# Designing a minibinder against a STAS domain-containing protein

The target is a STAS domain-containing protein.

Target sequence: MVKTSRKTQRLAIQDDMTIYNAPEQKTRLLTALSGCDELELDLSQISDMDTAGFQLLVLAKREAIRAGKALNVVEHSKAVTDLLDLYNMASYFGDPVVIPAREQENRRNKPAA

Starting binder sequence: MTALEILKEIIKSIPKSELEKVIKILDKLIEKEKSPEVSFVFHFIKEMFIYYYFDEKKPKKYEESQSPEELEDLLLEAVEKFKKALNN

This is the structural model for those sequences.
């Protein structure tokens, strides 16, 4: 049997993530994660997210860590960003994937201190 | 009982007059907590208190909320820490 594995998969969540669709969204997240080594979540289309939806993101990240995989939120809507700020978890989801301009500034080294 | 059911019973047992004290306890727990996941649950507990006492249409989200089984250990840890802080 030939197995095809994907190293990186991008998943765009098109619907809201709320208590009303949490079982379906849980299945989508975990199925996508199971098929890859790195999952990039595009959450830019989510107009409404509640705590039940946010818990699914936490669950998926914990599962990725346990399986030796990566999970990163690479795009955010305002609804998602507001919850990340409310729960103080912005860095938990690996926000910057691109080498930031900060590394260029760090090569100039120290501010005058 | 699940961690969420335990938490709902705690919230019901605390009169509104004690809410300011409870929020201060949660803020202290958040300041001391090193785990972002446990800290998230302390923030969630604060939101549940606010919804319970100040949202006249207690959101359907609160009453129908079910936590995924995979997060039960995390929720229990935070709720137990909260319970202990309330008793001291």
């Amino acid at each position: 049997m030939v197995k095809t594995s994907r190293k990186t998969q991008r998943l765009a969540i098109q619907d809201d993530m709320t208590i009303y669709n949490a079982p379906e969204q849980k299945t989508r997240l975990l199925t996508a994660l199971s098929g890859c080594d790195e999952l990039e979540l595009d959450l830019s289309q989510i107009s409404d997210m509640d705590t039940a939806g946010f818990q699914l993101l936490v669950l998926a990240k914990r599962e990725a860590i346990r399986a030796g995989k990566a999970l990163n939120v690479v795009e955010h809507s305002k609804a998602v960003t507001d919850l990340l700020d409310l729960y103080n978890m912005a860095s938990y989801f690996g926000d910057p994937v691109v080498i930031p301009a900060r590394e260029q500034e760090n090569r100039r080294n120290k501010p005058a201190a | 009982m699940t961690a969420l059911e335990i938490l709902k019973e705690i919230i019901k047992s605390i009169p509104k007059s004690e809410l300011e004290k409870v929020i201060k306890i949660l803020d202290k727990l958040i300041e001391k907590e090193k785990s972002p996941e446990v800290s998230f649950v302390f923030h969630f507990i604060k939101e549940m208190f606010i919804y319970y006492y100040f949202d006249e249409k207690k959101p359907k989200k609160y009453e129908e909320s079910q936590s995924p089984e995979e997060l039960e250990d995390l929720l229990l840890e935070a709720v137990e820490k909260f319970k202990k802080a309330l008793n001291n």

All structures and changes in binding described here are computed predictions, and none has been confirmed by measurement.

## Helices 3 and 4 and their neighbours

Step 1 applies P36I+S65V to the starting binder, our first template. Pro36, in the binder's helix 3, rests on target Tyr92, while loop residue Ser65 grazes target Ile19. Does binding rise?

Prediction: No, it stays about flat, and the template stands. Ile36 adds contact with target Met89, while Val65 still only brushes Ile19. The extra hydrophobic surface apparently contributes little.

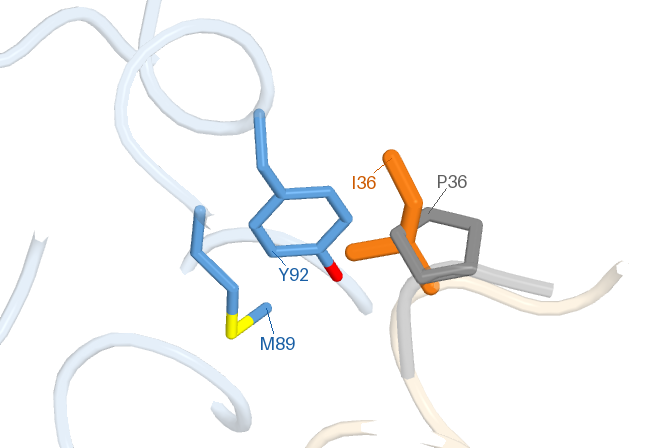
P36I beside target Met89 and Tyr92, with the old side chain gray, the new one orange and target residues blue. Throughout, dashed lines are the polar contacts of just the one model drawn; some don't hold up in repeat predictions, and the text doesn't count them.

Step 2 is S35D+P59F+E64K. Binder Ser35 and Pro59 have no lasting contact with the target, and Glu64 skims target Ile19 and Tyr20. Is this variant a stronger binder than the template, or a weaker one?

Prediction: A stronger binder, and it becomes the template. None of the new side chains holds onto the target, but binder Lys61 and Tyr62 now lie against target Ile19, and Tyr62 also against Ala52. Replacing a proline in helix 4 may let that helix seat better, though no substitution is tested alone.

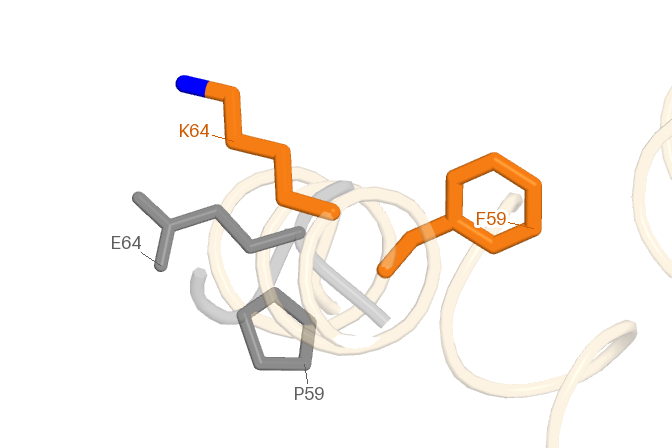
E64K and P59F, with the old binder overlaid on the new pose and no target residue close enough to draw.

Step 3 is F44Y+L75F. Binder Phe44 sits on target Thr51, and Leu75, in helix 5, just reaches target Gln55. How would you characterise the impact on the bound state?

Prediction: It is stabilised, and both substitutions are carried forward. The new residues touch what the old ones did. Target Thr51 gains packing from binder Glu47 and a hydrogen bond from Tyr62, while binder Phe40 leaves target Met89. A closer fit around Thr51 may explain the gain.

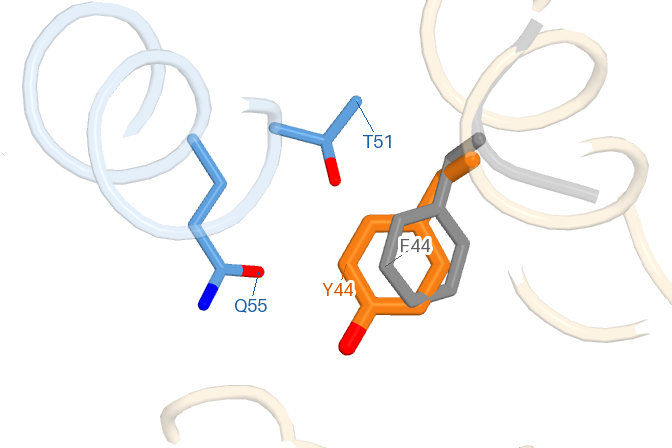
F44Y with target Thr51 and Gln55.

## The N-terminus

Step 4 is T2N. Binder Thr2 makes no sustained contact with the target. Does the substitution weaken or strengthen binding?

Prediction: Neither; binding is about steady, and the template is unchanged. Asn2 also stays clear of the target, so this exchange of small polar residues probably matters little.

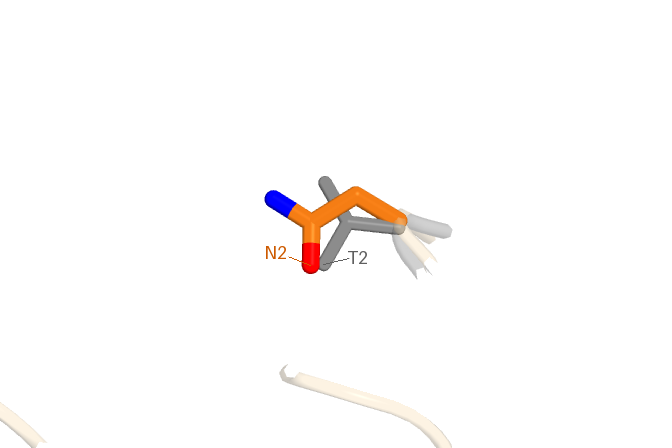
T2N, with no target residue near enough to draw.

## The central face and its edges

Step 5 is E37S+Y44L+Q66L. Binder Glu37 lies against target Arg62 and Tyr92, forming a salt bridge with the first and a hydrogen bond with the second. Binder Tyr44 covers target Thr51, and Gln66 has no regular partner. Does binding rise?

Prediction: No, it falls sharply, and we keep the template. Ser37 retains only a hydrogen bond to Arg62. Leu44 still meets Thr51 and Leu66 reaches target Gln55, but binder Tyr62 loses its hydrogen bond to the target's Ala52 backbone. The missing salt bridge is one plausible cause among several.

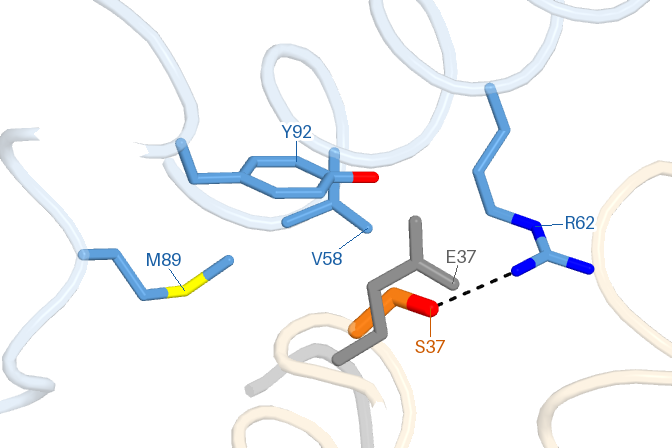
E37S among target Val58, Arg62, Met89 and Tyr92.

Step 6 is Y62E. Binder Tyr62 nestles against target Ile19 and Ala52, hydrogen bonding to Thr51 and the Ala52 backbone. Which describes the variant better, stronger or weaker than the template?

Prediction: Weaker, so Tyr62 stays. Glu62 keeps the bond to Thr51 but loses the other contacts. This site seems to favor tyrosine's combination of a ring for nonpolar neighbours and a hydroxyl that, unlike a carboxylate, can donate a hydrogen bond.

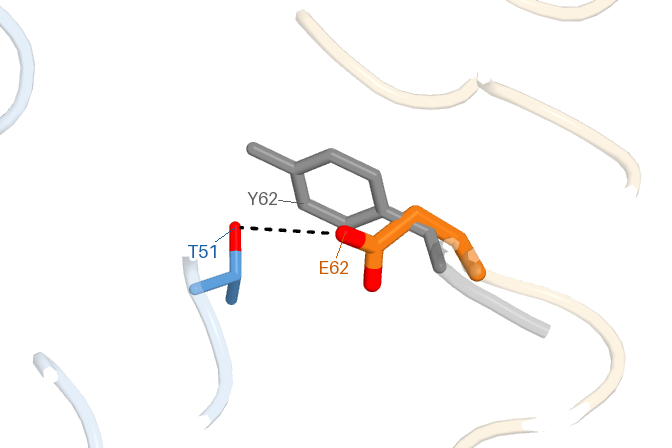
Y62E near target Thr51, with the old binder overlaid on the new pose.

Step 7 is F40A. Binder Phe40 is surrounded by target Thr51, Phe54, Gln55, Val58 and Tyr87. What happens to the bound state?

Prediction: It is greatly destabilised, and the template remains. The variant cannot be placed reliably on the target, so its contacts are unknown. Alanine probably leaves this largely hydrophobic pocket unfilled, and because the substitution comes alone, it marks Phe40 as an anchor.

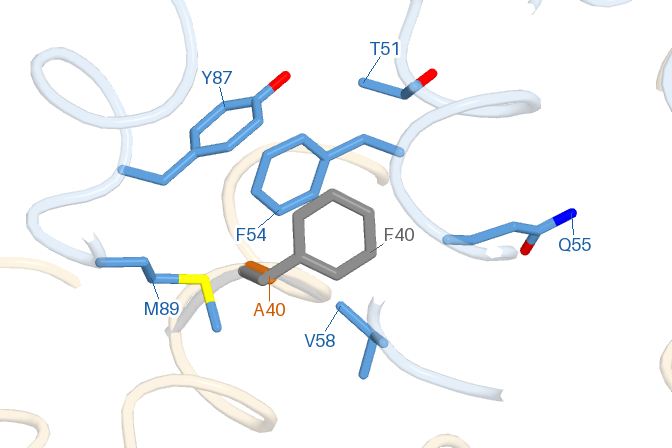
F40A overlaid on the earlier design's pose, amid target Thr51, Phe54, Gln55, Val58, Tyr87 and Met89.

Step 8 is K61G. Binder Lys61 lies across target Ile19 and Tyr20. Does this weaken or strengthen binding?

Prediction: It weakens binding, and Lys61 is retained. Gly61 hardly reaches Ile19. Lysine's long hydrocarbon stem probably supplies useful packing, and glycine may also loosen helix 4.

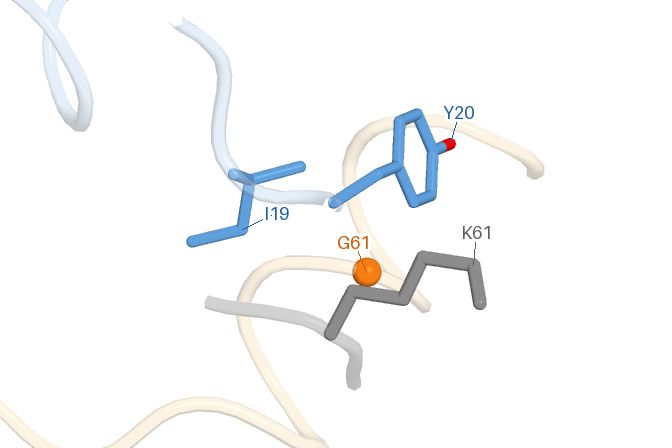
K61G beside target Ile19 and Tyr20.

Step 9 is F40Y+P68R. Binder Phe40 fills the pocket around target Phe54, and Pro68, in the loop before helix 5, leans on target Leu59. Does binding rise?

Prediction: No, it drops steeply, and the pair is discarded. Tyr40 keeps target Phe54, Val58 and Tyr87 but loses Thr51 and Gln55, while Arg68 only grazes Gln55. Binder Tyr62 loses its hydrogen bonds, although binder Asp73 gains a salt bridge to target Arg62. The added hydroxyl may fit poorly, or the loop may need proline; this step cannot separate them.

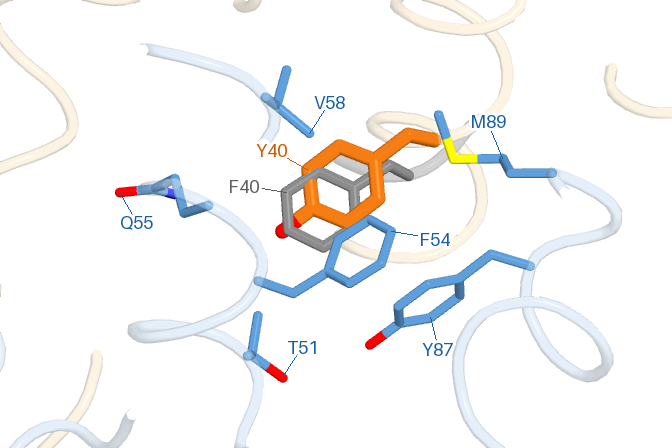
F40Y with target Thr51, Phe54, Gln55, Val58, Tyr87 and Met89.

Step 10 is H43K+E47Q+P68N. Binder His43 contacts target Leu86 and Tyr87, Glu47 contacts target Thr51, and Pro68 contacts target Leu59. Should we expect a stronger binder or a weaker one?

Prediction: A much weaker one, leaving the template in place. Yet all the new residues form hydrogen bonds with the target: Lys43 to the backbone of Leu86 and Tyr87, Gln47 to Thr51, and Asn68 to Lys26 and Gln55. Meanwhile, binder Tyr62 comes away from target Ala52. Exposed hydrogen bonds compete with water and may not repay that loss.

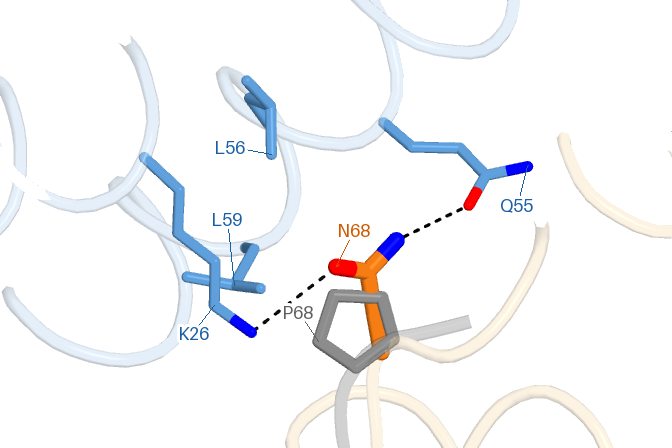
P68N near target Lys26, Gln55, Leu56 and Leu59.

Step 11 is P36V+K58M. In this template, binder Pro36 rests on target Met89, and Lys58 brushes target Tyr20. How is the bound state affected?

Prediction: It is essentially unaltered, and neither substitution is adopted. Val36 adds target Tyr92, and Met58 settles on target Ile19 and Tyr20. As in step 1, more hydrophobic contact at these edges seems to offer little.

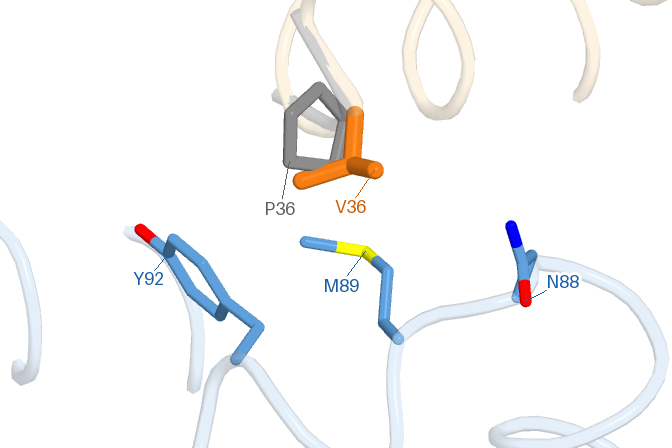
P36V alongside target Asn88, Met89 and Tyr92.

## Helix 5 and the charged contacts

Step 12 is F40M+K61M+E70W. Binder Phe40 occupies its pocket, and Lys61 covers target Ile19 and Tyr20. Binder Glu70 forms a salt bridge with target Lys26 and touches Leu59. Does the combination weaken or strengthen binding?

Prediction: It weakens binding, so the template holds. Met40 keeps the pocket contacts except target Thr51, and Met61 preserves lysine's packing. Trp70 spreads over target Lys26, Leu56 and Leu59 but cannot form a salt bridge. Binder Tyr62 also loses its bond to target Ala52. Either the lost charge pair or the lost ring at position 40 could contribute.

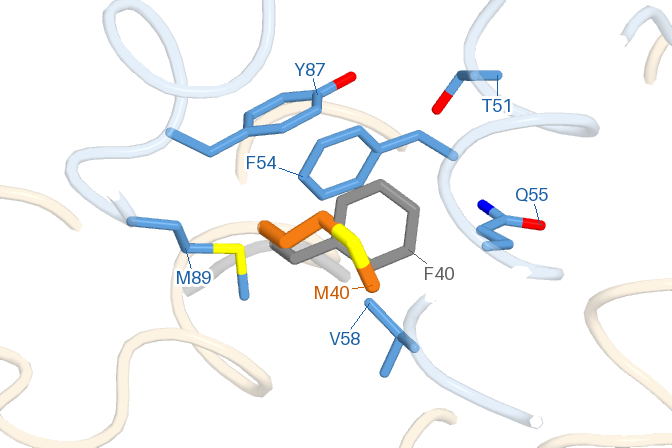
F40M amid target Thr51, Phe54, Gln55, Val58, Tyr87 and Met89.

Step 13 is E37S+K58A+E70A. Binder Glu37 pairs with target Arg62 and Glu70 with target Lys26, while binder Lys58 skims target Tyr20. Does binding rise?

Prediction: No, it falls a long way, and the template is kept. Ser37 only grazes target Met89, Ala58 meets target Ile19, and Ala70 makes a backbone hydrogen bond to target Arg62. Both salt bridges vanish, along with binder Tyr62's hydrogen bonds. The glutamates may help hold the binder in register.

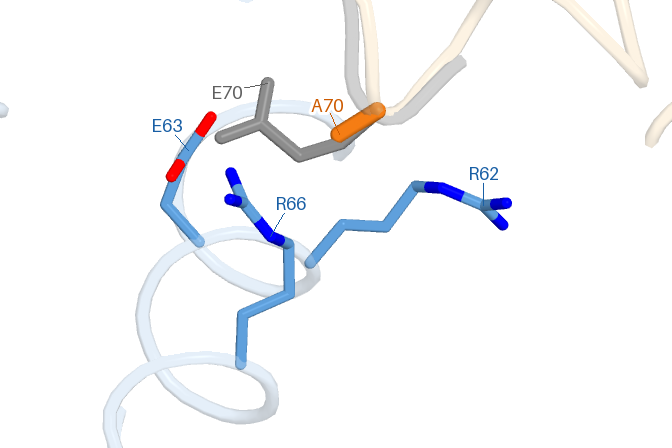
E70A near target Arg62, Glu63 and Arg66, with the old binder overlaid on the new pose.

Step 14 is E37K+S67R. Binder Glu37 engages target Arg62 and Tyr92, and Ser67 lightly touches target Gln55. Which is the variant, a stronger binder or a weaker one?

Prediction: A far weaker one, and it is set aside. No dependable bound arrangement emerges, so any explanation is tentative. Lys37 would face the like charge of target Arg62, and Arg67 might crowd the interface.

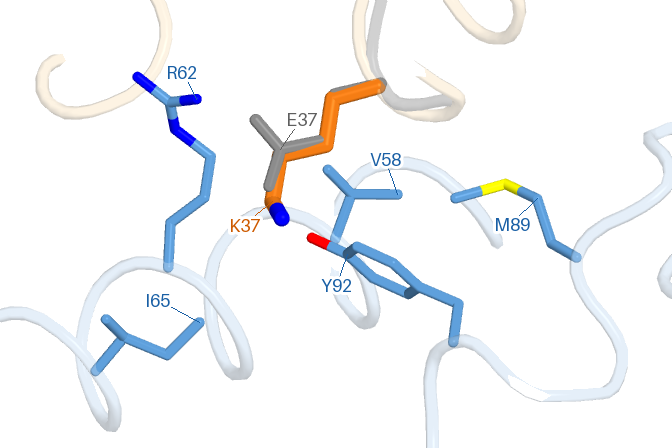
E37K overlaid on the earlier design's pose, near target Val58, Arg62, Ile65, Met89 and Tyr92.

Step 15 is E37D+S67G+L71M. Binder Glu37 and Ser67 start as in step 14, and Leu71 lies on target Gln55 and Leu59. How would you characterise the effect on the bound state?

Prediction: It is strongly destabilised, and the template stays. Asp37 preserves both the salt bridge and the hydrogen bond, Gly67 skims target Ala52 and Gln55, and Met71 adds target Val58. However, binder His43 leaves target Leu86, and Glu47 leaves target Thr51. The shorter acid may shift helix 3, or glycine may slacken the loop, but the contacts do not fully explain so large a drop.

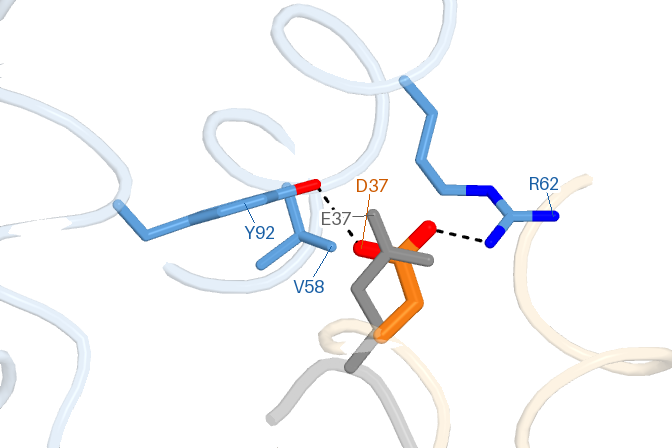
E37D with target Val58, Arg62 and Tyr92.

Step 16 is E47K+L71M+L74I. Binder Glu47 touches target Thr51, Leu71 lies on target Gln55 and Leu59, and Leu74 grazes target Val58 and Arg62. Is binding weakened or strengthened?

Prediction: Weakened, so none of these carries forward. Lys47 stays on Thr51, Met71 again reaches Val58, and Ile74 presses against Arg62. Binder Tyr62 loses its hydrogen bond to Thr51, and Pro68 slips off Leu59. The new packing may come at the expense of more useful contacts.

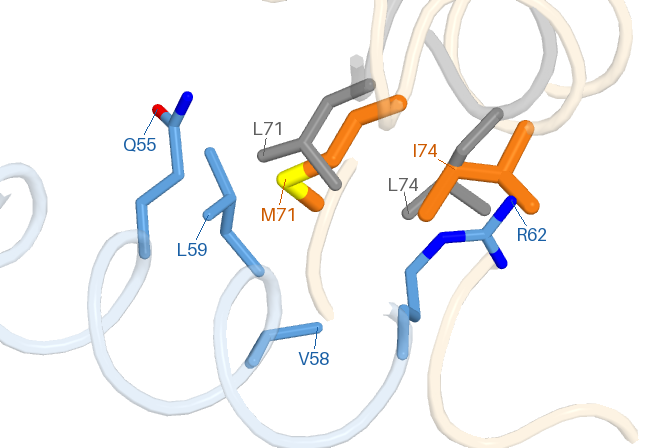
L71M and L74I facing target Gln55, Val58, Leu59 and Arg62.

## The loop before helix 5

Step 17 is Q66E. Binder Gln66 has no persistent contact with the target. Does binding rise?

Prediction: Yes, it rises, and Glu66 joins the template. It has no persistent target contact either, so direct contacts do not explain the gain. The negative charge might steady the loop or act on the target from a distance.

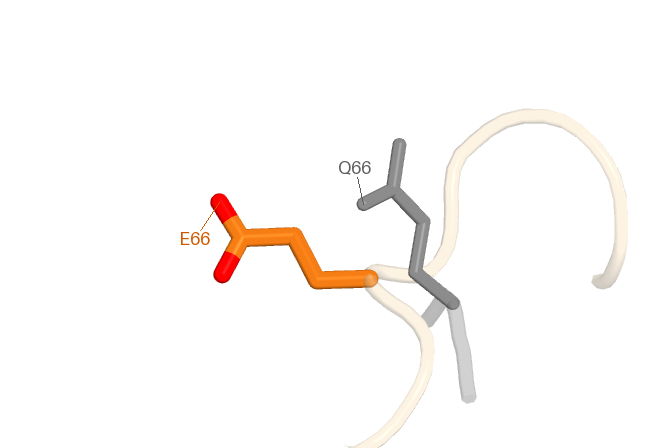
Q66E, with no target residue close enough to draw.

## What this target wants from a binder

The best design overall comes from step 17. It carries S35D+F44Y+P59F+E64K+Q66E+L75F and is predicted to bind far better than the starting binder, with a confidently modelled interface.

Final binder sequence: MTALEILKEIIKSIPKSELEKVIKILDKLIEKEKDPEVSFVFHYIKEMFIYYYFDEKKFKKYEKSESPEELEDLFLEAVEKFKKALNN

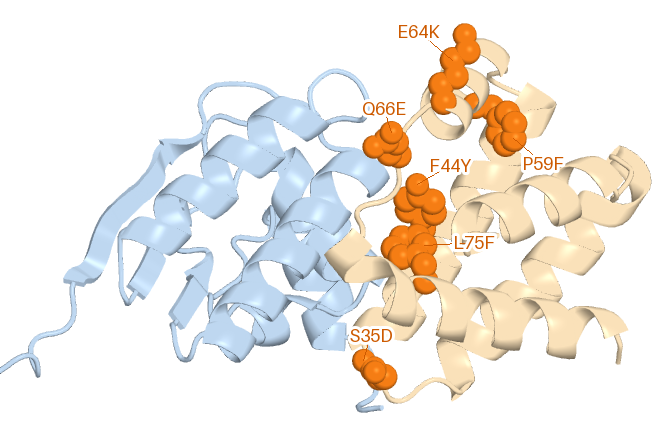
The whole final complex, with the target pale blue, the binder pale orange and side chains that differ from the start as orange spheres.

The predictions favor phenylalanine at binder position 40, filling the pocket around target Phe54, Val58 and Tyr87. They favor tyrosine at 62, for packing and hydrogen bonds around target Thr51 and Ala52, and a long side chain such as lysine at 61, across target Ile19 and Tyr20. Single substitutions support each of these choices.

They also favor glutamates at binder positions 37 and 70, opposite target Arg62 and Lys26, although these were changed only in combinations. With the same caution, keep binder His43 against target Leu86 and Tyr87, Tyr44 and Glu47 against target Thr51, and Pro68 and Leu71 against target Gln55 and Leu59. In the final model, binder Lys58 also pairs with target Asp50, and Glu47 hydrogen bonds to target Tyr87.

Avoid emptying the pocket at binder position 40, shortening Glu37 or reversing its charge, and displacing Tyr62. Extra hydrophobic contact at positions 36 and 58 brings no clear predicted benefit. Every predicted gain comes from substitutions that add no direct contact of their own, so the results favor preserving the anchors while varying the residues around them.